A loop proline, set between a phenylalanine and a valine, marked the binding site on the target, a DUF1566 domain-containing protein from Betaproteobacteria. Charged side chains and exposed backbone surrounded this nonpolar stretch. The binder was a helical minibinder of 71 residues.

Target sequence: MFTLACANVPSASAEATIQEGRLAASGPLVYDPKTNLTWQRCALGQRWSPSGERCDGEPARITFDEAKTLESKGWRVPTLDELMSIVMKDRMPTIDSQAFPDTFPVYFWATDNRDRSSAWYVLFENGRSNHYFPPRTNRDAVRFVRTGPWTKDAGPRPPGHSRKP

Starting binder sequence: MLSEIEEQFGERGDPRRRRFYRRAKRLAERFKRTKDPDEDRQIIHALFAEAKRLGISERDAYRLFRVLLRQ

This is the structural model for those sequences.
């Protein structure tokens, strides 16, 4: 009587990890197929906890120039459009808290969409952005992003994934 | 109706938690009303400064703040 349903349990394979507009979390990384961006799951300064599936510690609060200095291996400060793409106005905080656990209510740096030397910031408490003008003395958080899907063999490493001596 | 986090800041017991709850409630109401991003920053800073003063962890502080914002 039953057909495909017995061999293919819908709750497991058909709803895997990716839906349009839905973030796909894998360990310390989050892939967004809608934008083709891979995000570090934890803000800089936090540490991914596999057993708790959370981001331990507090985000580092650094200047925009310091954040730009820490870019490496494709990891960069997101543009404003990129950072706003993970804002979800239908909830509070305005971010997918399962994909991005422990997102503190602090400002997150973004670059201007056209001038990557110019700074913006976003607050996920309300999903608002604002342009930051000189002097750049504010110390805010950063969530690094990289273009392209995550891969295990060549995938980006979030700061909390690398071991410090 | 009280959430689990609001119960941790209830009327009986710890005066520091009760003081934080009252302050956080006022800050949440300002945050909901403000349209000024600079005031947003001031409110968040005040929340964490009060939490530190009263021995409340930043994690507990923001969890309570978020519950209050949802009201």
């Amino acid at each position: 009587m039953f057909t495909l349903a017995c061999a293919n349990v819908p709750s497991a394979s058909a709803e895997a990890t990716i839906q349009e507009g839905r973030l796909a979390a894998s360990g310390p990384l989050v892939y967004d197929p809608k934008t083709n961006l891979t995000w570090q799951r934890c803000a800089l300064g936090q540490r991914w906890s596999p057993s708790g599936e959370r981001c331990d510690g507090e985000p580092a609060r650094i200047t925009f120039d310091e954040a730009k200095t820490l870019e490496s291996k494709g990891w960069r400060v997101p543009t404003l459009d990129e950072l706003m793409s993970i804002v979800m106005k239908d909830r509070m905080p305005t971010i997918d808290s399962q994909a991005f656990p422990d997102t503190f209510p602090v400002y997150f740096w973004a670059t201007d969409n056209r001038d990557r030397s110019s700074a913006w910031y976003v607050l996920f408490e309300n999903g608002r952005s604002n342009h930051y003008f000189p002097p750049r003395t504010n110390r805010d958080a950063v969530r690094f992003v990289r273009t392209g899907p995550w891969t295990k063999d060549a995938g980006p490493r979030p700061p909390g994934h690398s071991r410090k001596p | 109706m009280l959430s689990e986090i609001e119960e941790q800041f209830g009327e009986r017991g710890d005066p520091r938690r009760r003081r934080f709850y009252r302050r956080a409630k006022r800050l949440a109401e300002r945050f909901k009303r403000t349209k000024d991003p600079d005031e947003d920053r001031q409110i968040i800073h005040a929340l964490f400064a009060e939490a530190k003063r009263l021995g409340i962890s930043e994690r507990d502080a923001y969890r309570l703040f978020r519950v209050l914002l949802r009201q």

Every structure and outcome described here came from prediction, and no binding was measured.

In the starting complex, the binder's I44 and F48 (helix 3) and Y62 (helix 4) gathered around that proline, the target's P105. Binder F31, in helix 2, lay against the target's L123, E125 and N126. Farther around the site, the binder's D40, R41, E58, R59 and R66 paired with the target's R128, D140, R61, D102 and E125, respectively. Each variant was made from, and compared with, the best design up to that point, called the parent sequence. All changes refer to the binder.

## Variant 1: E4A

E4A left predicted affinity about the same. Neither glutamate nor alanine at this helix 1 position made lasting contact with the target, and the parent sequence was kept.

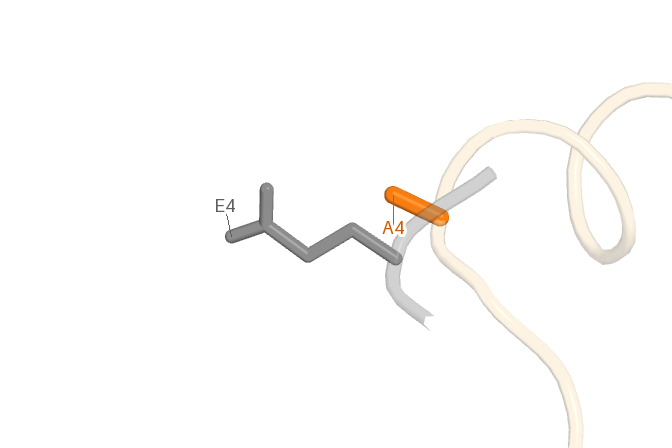
E4A, with no target residue near enough to draw; close-ups show old side chains in gray, new ones in orange and target residues in blue. In every panel, a dashed line is a polar contact in that particular model; only those that persist from model to model count as bonds in the text.

## Variant 2: T34Q, R41Y and R59V

With T34Q, R41Y and R59V, predicted affinity decreased. Loop residue 34 lost its backbone hydrogen bond to the target's R128. Y41 still met target Y107 and reached Y121 and N138, but gave up the salt bridge to D140. V59 only grazed target F104, where arginine had bonded to D102 and the C55 backbone. The added aromatic contact apparently did not repay these polar losses, and the changes were dropped.

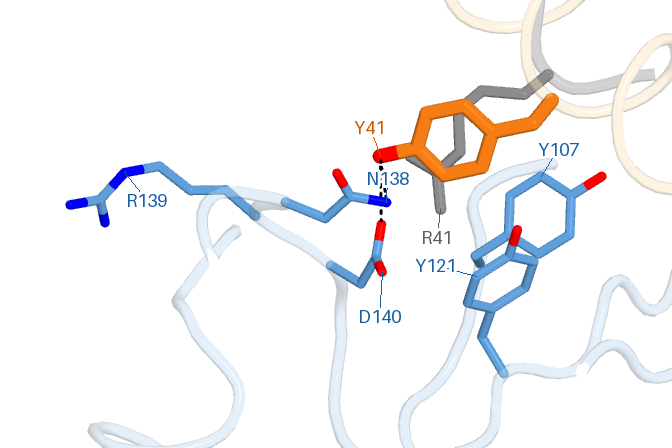
R41Y beside target Y107, Y121, N138 and D140.

## Variant 3: E4A, R19E and L69S

The combination of E4A, R19E and L69S ranked better and became the parent sequence. Positions 4 and 19 lay outside the interface. In helix 4, serine kept little of the leucine's contact with target M92, while binder F48 newly reached target V106. These contacts did not clearly explain the gain, although they suggested that leucine was dispensable at 69.

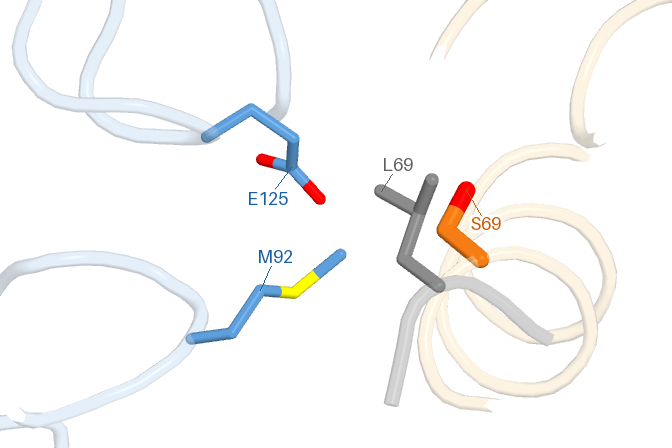
L69S near target M92 and E125.

## Variant 4: F48Y

F48Y was predicted to strengthen binding and was carried forward. The ring stayed against the target's P105 and V106, and the added hydroxyl could now hydrogen-bond to the P105 backbone. A proline has no amide hydrogen, but its carbonyl can accept a bond, so tyrosine probably suited both the nonpolar and polar parts of this loop. Elsewhere, binder R59 gained contact with target F104, and binder D40 drew away from target L123.

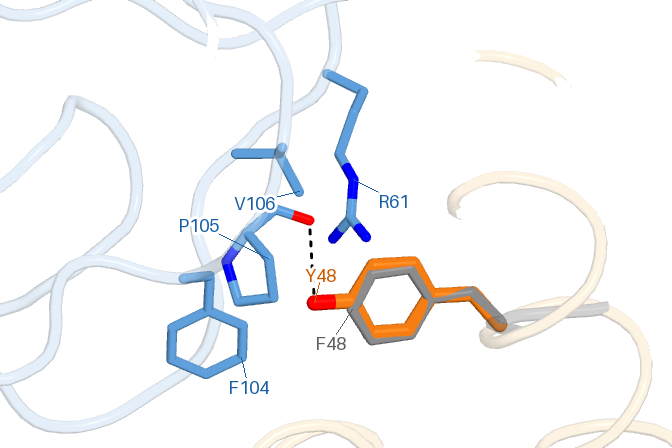
F48Y among target R61, F104, P105 and V106.

## Variant 5: F31V, P37S and R66Y

A variant carrying F31V, P37S and R66Y was far less likely to bind, by the model, and was discarded. No reliable complex emerged, so only the parent's contacts could be read. Valine would cover less of the target's L123 than F31 had, serine replaced the proline resting on target N130, and tyrosine lacked the charge that paired R66 with target E125. Any of these could have mattered.

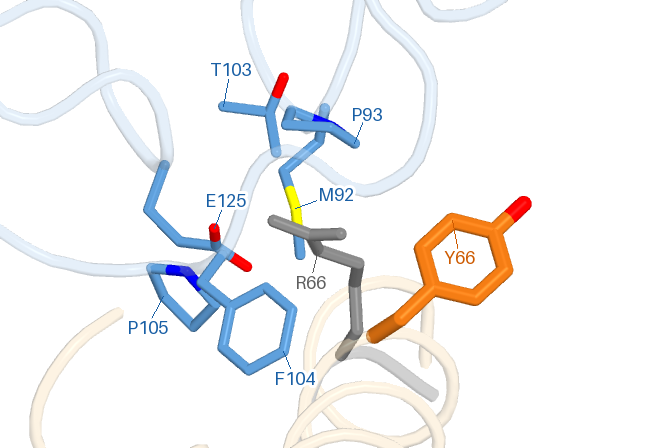
R66Y, laid onto the parent's pose, near target M92, P93, T103 and E125.

## Variant 6: P37H, D40L and Y62K

P37H, D40L and Y62K together ranked far worse, with no dependable placement on the target, and were not kept. Binder D40 had bonded to the target's N126 and R128, polar partners that leucine cannot satisfy. Lysine removed the ring that had covered target F104 and P105, while histidine brought more bulk beside target N130.

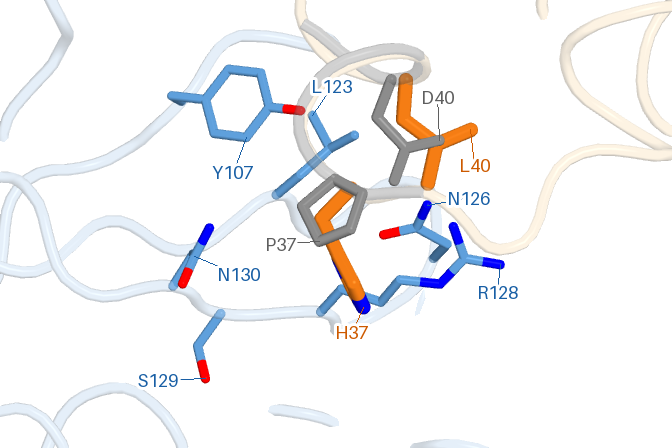
D40L and P37H, laid onto the parent's pose, near target Y107, N126, R128 and N130.

## Variant 7: R41Y, R59Y and R70M

Predicted affinity decreased sharply with R41Y, R59Y and R70M, and the parent sequence stood. Y41 again traded the salt bridge to target D140 for contact with Y121 and a hydrogen bond to N138. Y59 merely brushed the target's E58 and F104, losing the bonds to D102, C55 and G57. M70 touched target M92 without bonding to its backbone. The arginines' charge and hydrogen-bond donors seemed to matter more than bulk.

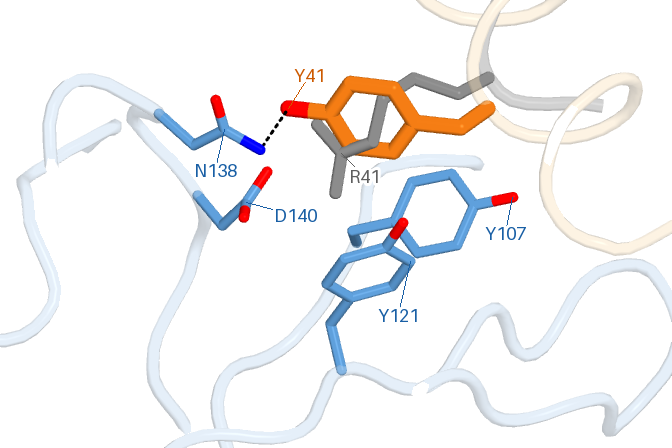
R41Y with target Y107, Y121, N138 and D140.

## Variant 8: T34R, Y48E and Y62W

T34R, Y48E and Y62W were predicted to weaken binding greatly and were set aside. The binding mode became uncertain. Glutamate put a charge where the Y48 ring had covered target P105 and V106, tryptophan may have crowded target F104, and arginine at 34 risked repulsion from target R128.

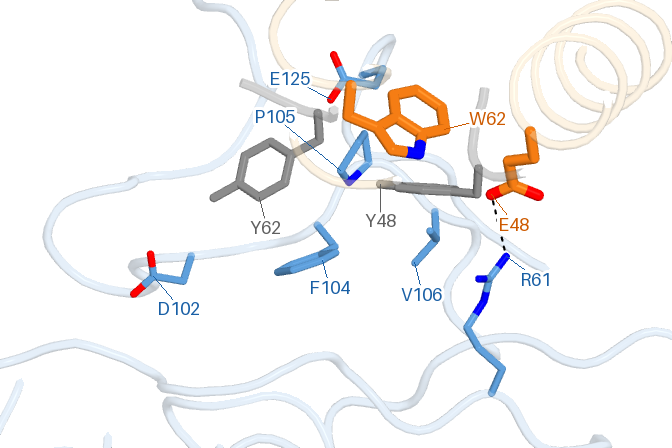
Y62W and Y48E around target F104, P105 and V106.

## Variant 9: E50N

E50N ranked about level with the parent sequence, which was retained. Although position 50 belonged to helix 3, neither side chain there engaged the target steadily.

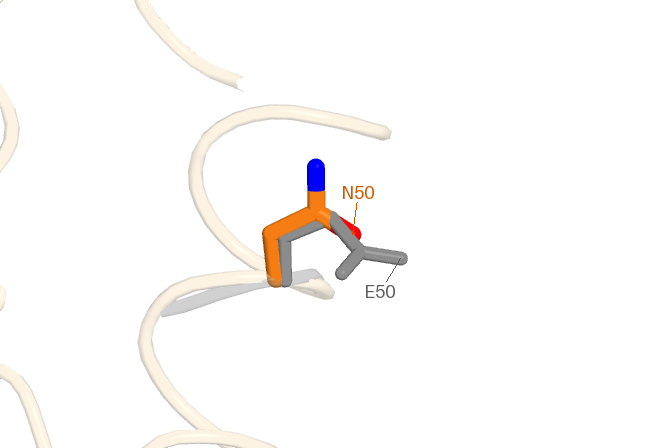
E50N, with no target residue close enough to show.

## Variant 10: R41K, I44P and R70E

Introducing R41K, I44P and R70E made the binder much less likely to bind, by the model, and the variant was abandoned without a credible pose. I44 had rested against the target's P105 and L123, and proline there could have distorted helix 3. Lysine preserved the charge facing target D140 but not arginine's flat end, while a glutamate side chain could not donate a hydrogen bond to the target's M92 backbone.

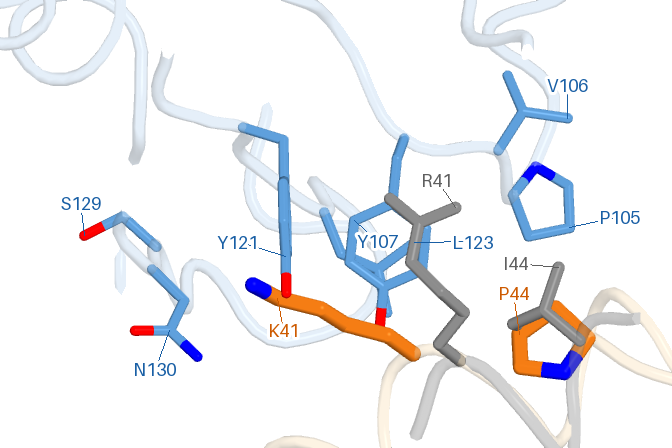
R41K and I44P, laid onto the parent's pose, near target P105, Y107, Y121 and L123.

## Variant 11: E58M

E58M alone ranked far worse and was rejected. The binder's glutamate in helix 4 had sat close to the target's own E58 while forming a salt bridge with target R61. Methionine removed that like-charge pairing and touched target F104, but forfeited the salt bridge. Binder Y48 also lost its bond to the target's P105 backbone, though binder Y62 gained one to D102. The attraction to R61 was probably worth more than relief from the repulsion.

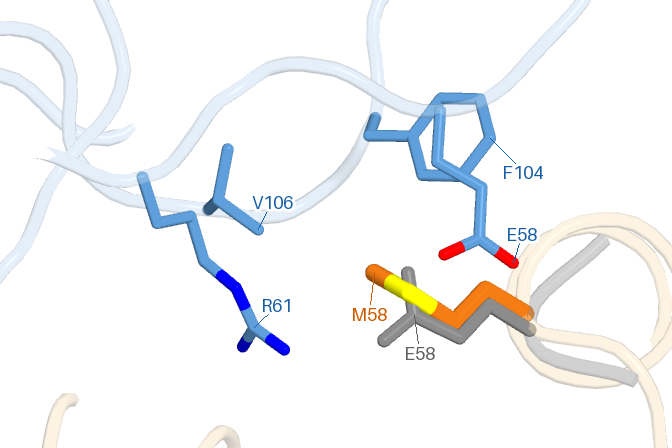
E58M beside target E58, R61, F104 and V106.

## Variant 12: E58D, F65N and R70Q

For E58D, F65N and R70Q, predicted affinity decreased steeply, and none was retained. The model found no convincing arrangement. Aspartate kept the charge at 58 but may have been too short to reach target R61. F65 had only skimmed target E125, though it may have supported the binder's fold, and glutamine shortened the residue bonded to target M92.

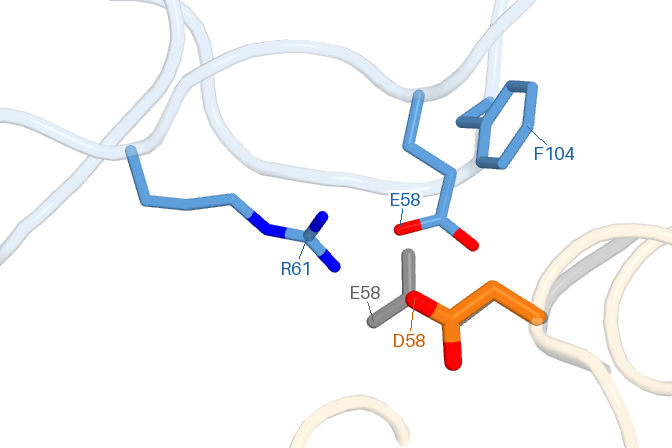
E58D, laid onto the parent's pose, near target E58, R61 and F104.

## Variant 13: R59A

The single change R59A was predicted to weaken binding severely, so arginine stayed. In the parent sequence it had paired with target D102, hydrogen-bonded to the C55 and G57 backbones and lain against F104. A methyl group could replace little of this, and no trustworthy complex remained. R59 therefore appeared to be an anchor, consistent with the poorer variants carrying valine or tyrosine there.

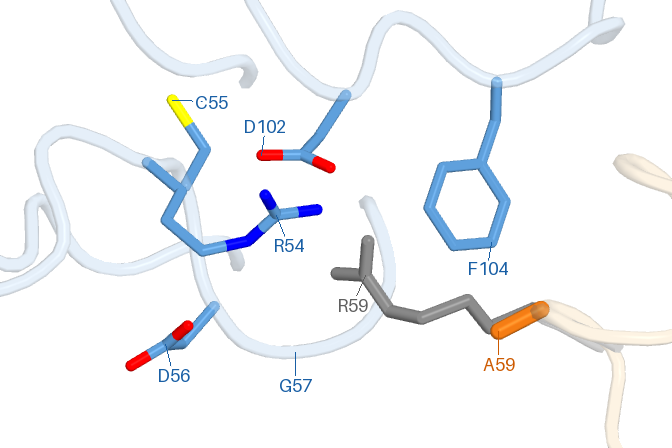
R59A facing target C55, G57, D102 and F104.

## Variant 14: F31Y, D40N and Y48R

F31Y, D40N and Y48R ranked much worse as a set and went no further. The complex was too uncertain to read. Asparagine removed the charge that had paired with target R128, and arginine at 48 replaced the ring on target P105 with a positive charge near R61. The effect of the hydroxyl added at 31 could not be separated from these.

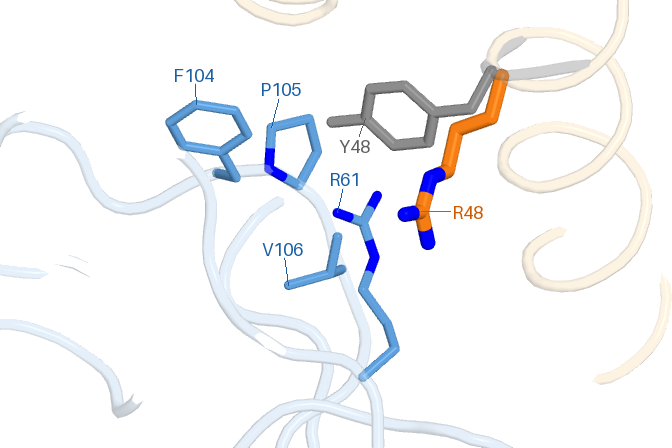
Y48R, laid onto the parent's pose, near target R61, F104, P105 and V106.

## Variant 15: K35Y, R59I and F65D

By the model, K35Y, R59I and F65D left the binder far less likely to bind, and the parent sequence was kept. No pose was well defined. Isoleucine, like alanine, could not reproduce the polar bonds of R59, which may have been enough to explain the result. K35 and F65 had only fringed the target's R128 and E125, though aspartate at 65 could have repelled the latter.

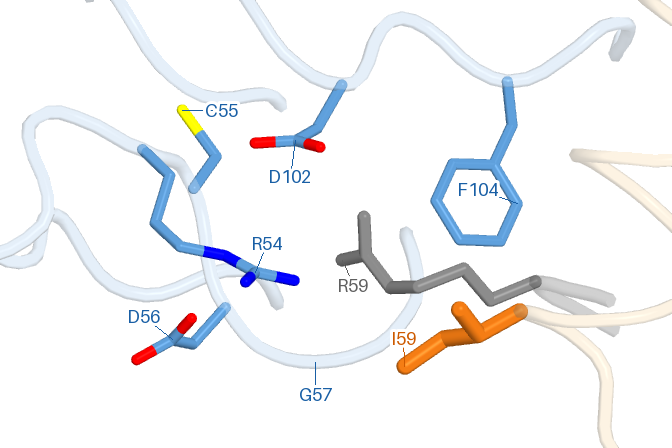
R59I, laid onto the parent's pose, near target C55, G57, D102 and F104.

## Variant 16: T34I, R41N and E58R

T34I, R41N and E58R brought a large decrease in predicted affinity and were dropped. The binder's placement was again unresolved. Asparagine could not form the salt bridge to target D140, and arginine at 58 set a like charge against target R61. The effect of isoleucine was unclear, since residue 34 had bonded to target R128 through a backbone interaction.

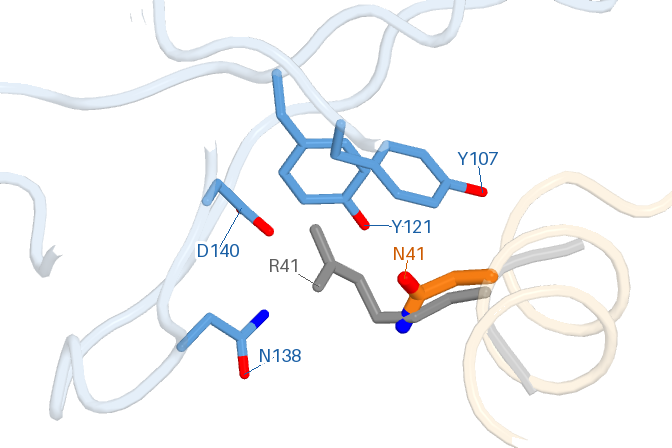
R41N, laid onto the parent's pose, near target Y107, Y121, N138 and D140.

## Variant 17: T34S, E50N and V67A

With T34S, E50N and V67A, predicted affinity increased, giving a new parent sequence. Serine preserved the backbone hydrogen bond to target R128, while positions 50 and 67 stayed clear of the target. Binder D40 regained contact with target L123, and binder R41 lost its backbone bond to target Y107. The contacts offered no clear cause. E50N alone had been neutral, but neither of the other changes was isolated.

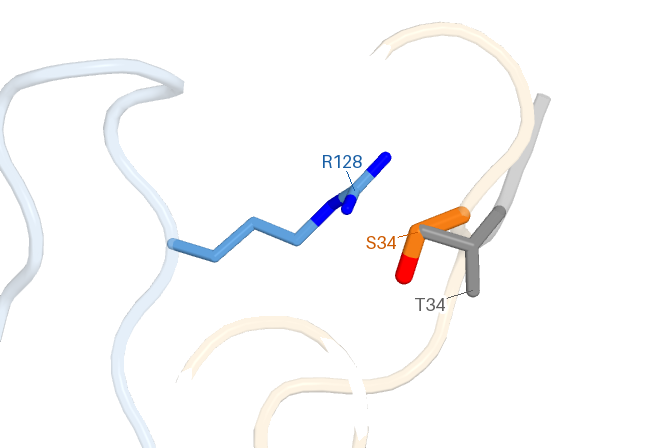
T34S beside target R128.

## Variant 18: E58R

On its own, E58R was predicted to weaken binding markedly and was not adopted. Arginine might have paired with the target's E58, but it removed the partner of target R61, and no reliable complex formed. As with methionine, the result suggested that R61 set the charge preference at this position.

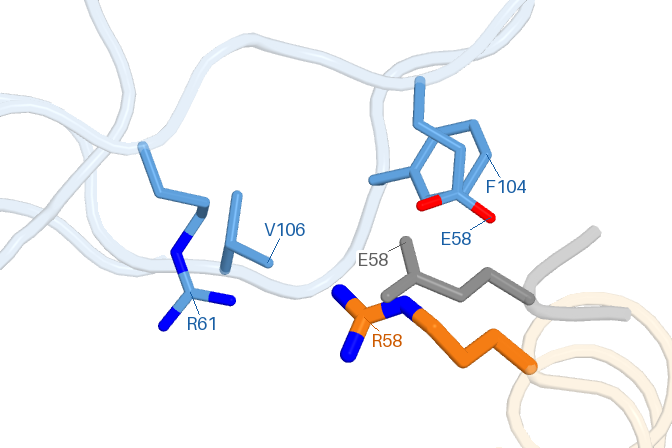
E58R near target E58, R61, F104 and V106.

## Variant 19: R17K

R17K made no appreciable difference to predicted affinity, and the parent sequence stayed. The change conserved the charge at a helix 2 position with no persistent target contact.

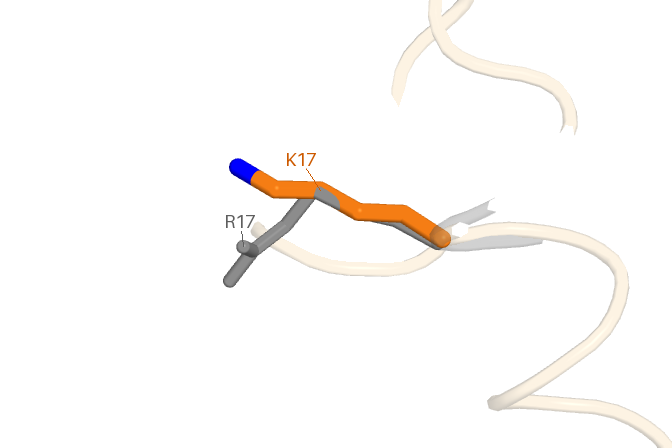
R17K, with no target residue within drawing distance.

## What the target favored

The best design was variant 17, which carried E4A, R19E, T34S, F48Y, E50N, V67A and L69S. It ranked far better than the start, and its interface was predicted with confidence.

Final binder sequence: MLSAIEEQFGERGDPRRREFYRRAKRLAERFKRSKDPDEDRQIIHALYANAKRLGISERDAYRLFRALSRQ

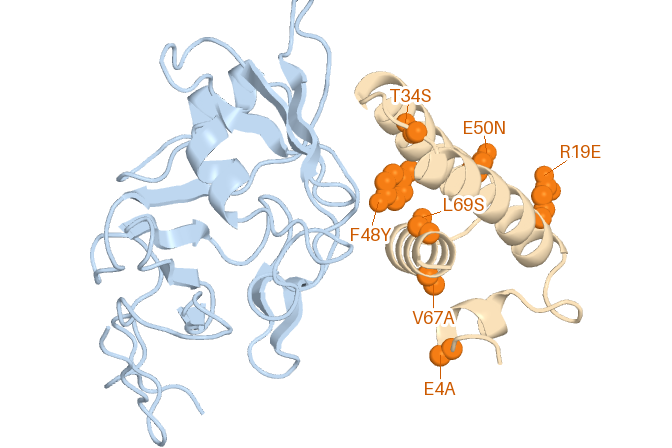
The final complex, with the target in pale blue, the binder in pale orange and side chains that differ from the start as orange spheres.

The predictions favored a nonpolar center surrounded by matched charges. The binder's I44, Y48 and Y62 covered the target's P105 and its neighbors, with tyrosine preferred to phenylalanine at 48, probably for its backbone hydrogen bond. Single changes also supported arginine at 59, facing the target's D102 and the C55 and G57 backbones, and glutamate at 58, facing target R61 despite the acid nearby.

Other preferences rested only on contacts and combined changes. They pointed to aspartate at 40 for target R128, and arginines at 41, 66 and 70 for target D140, E125 and the M92 backbone. F31 and P37 supplied nonpolar contact with the target's L123 and N130, and a small hydroxyl-bearing residue suited position 34. The predictions argued against exchanging salt bridges for hydrophobic bulk, reversing the charge at 58, placing charges on the P105 patch or putting proline in the middle of helix 3.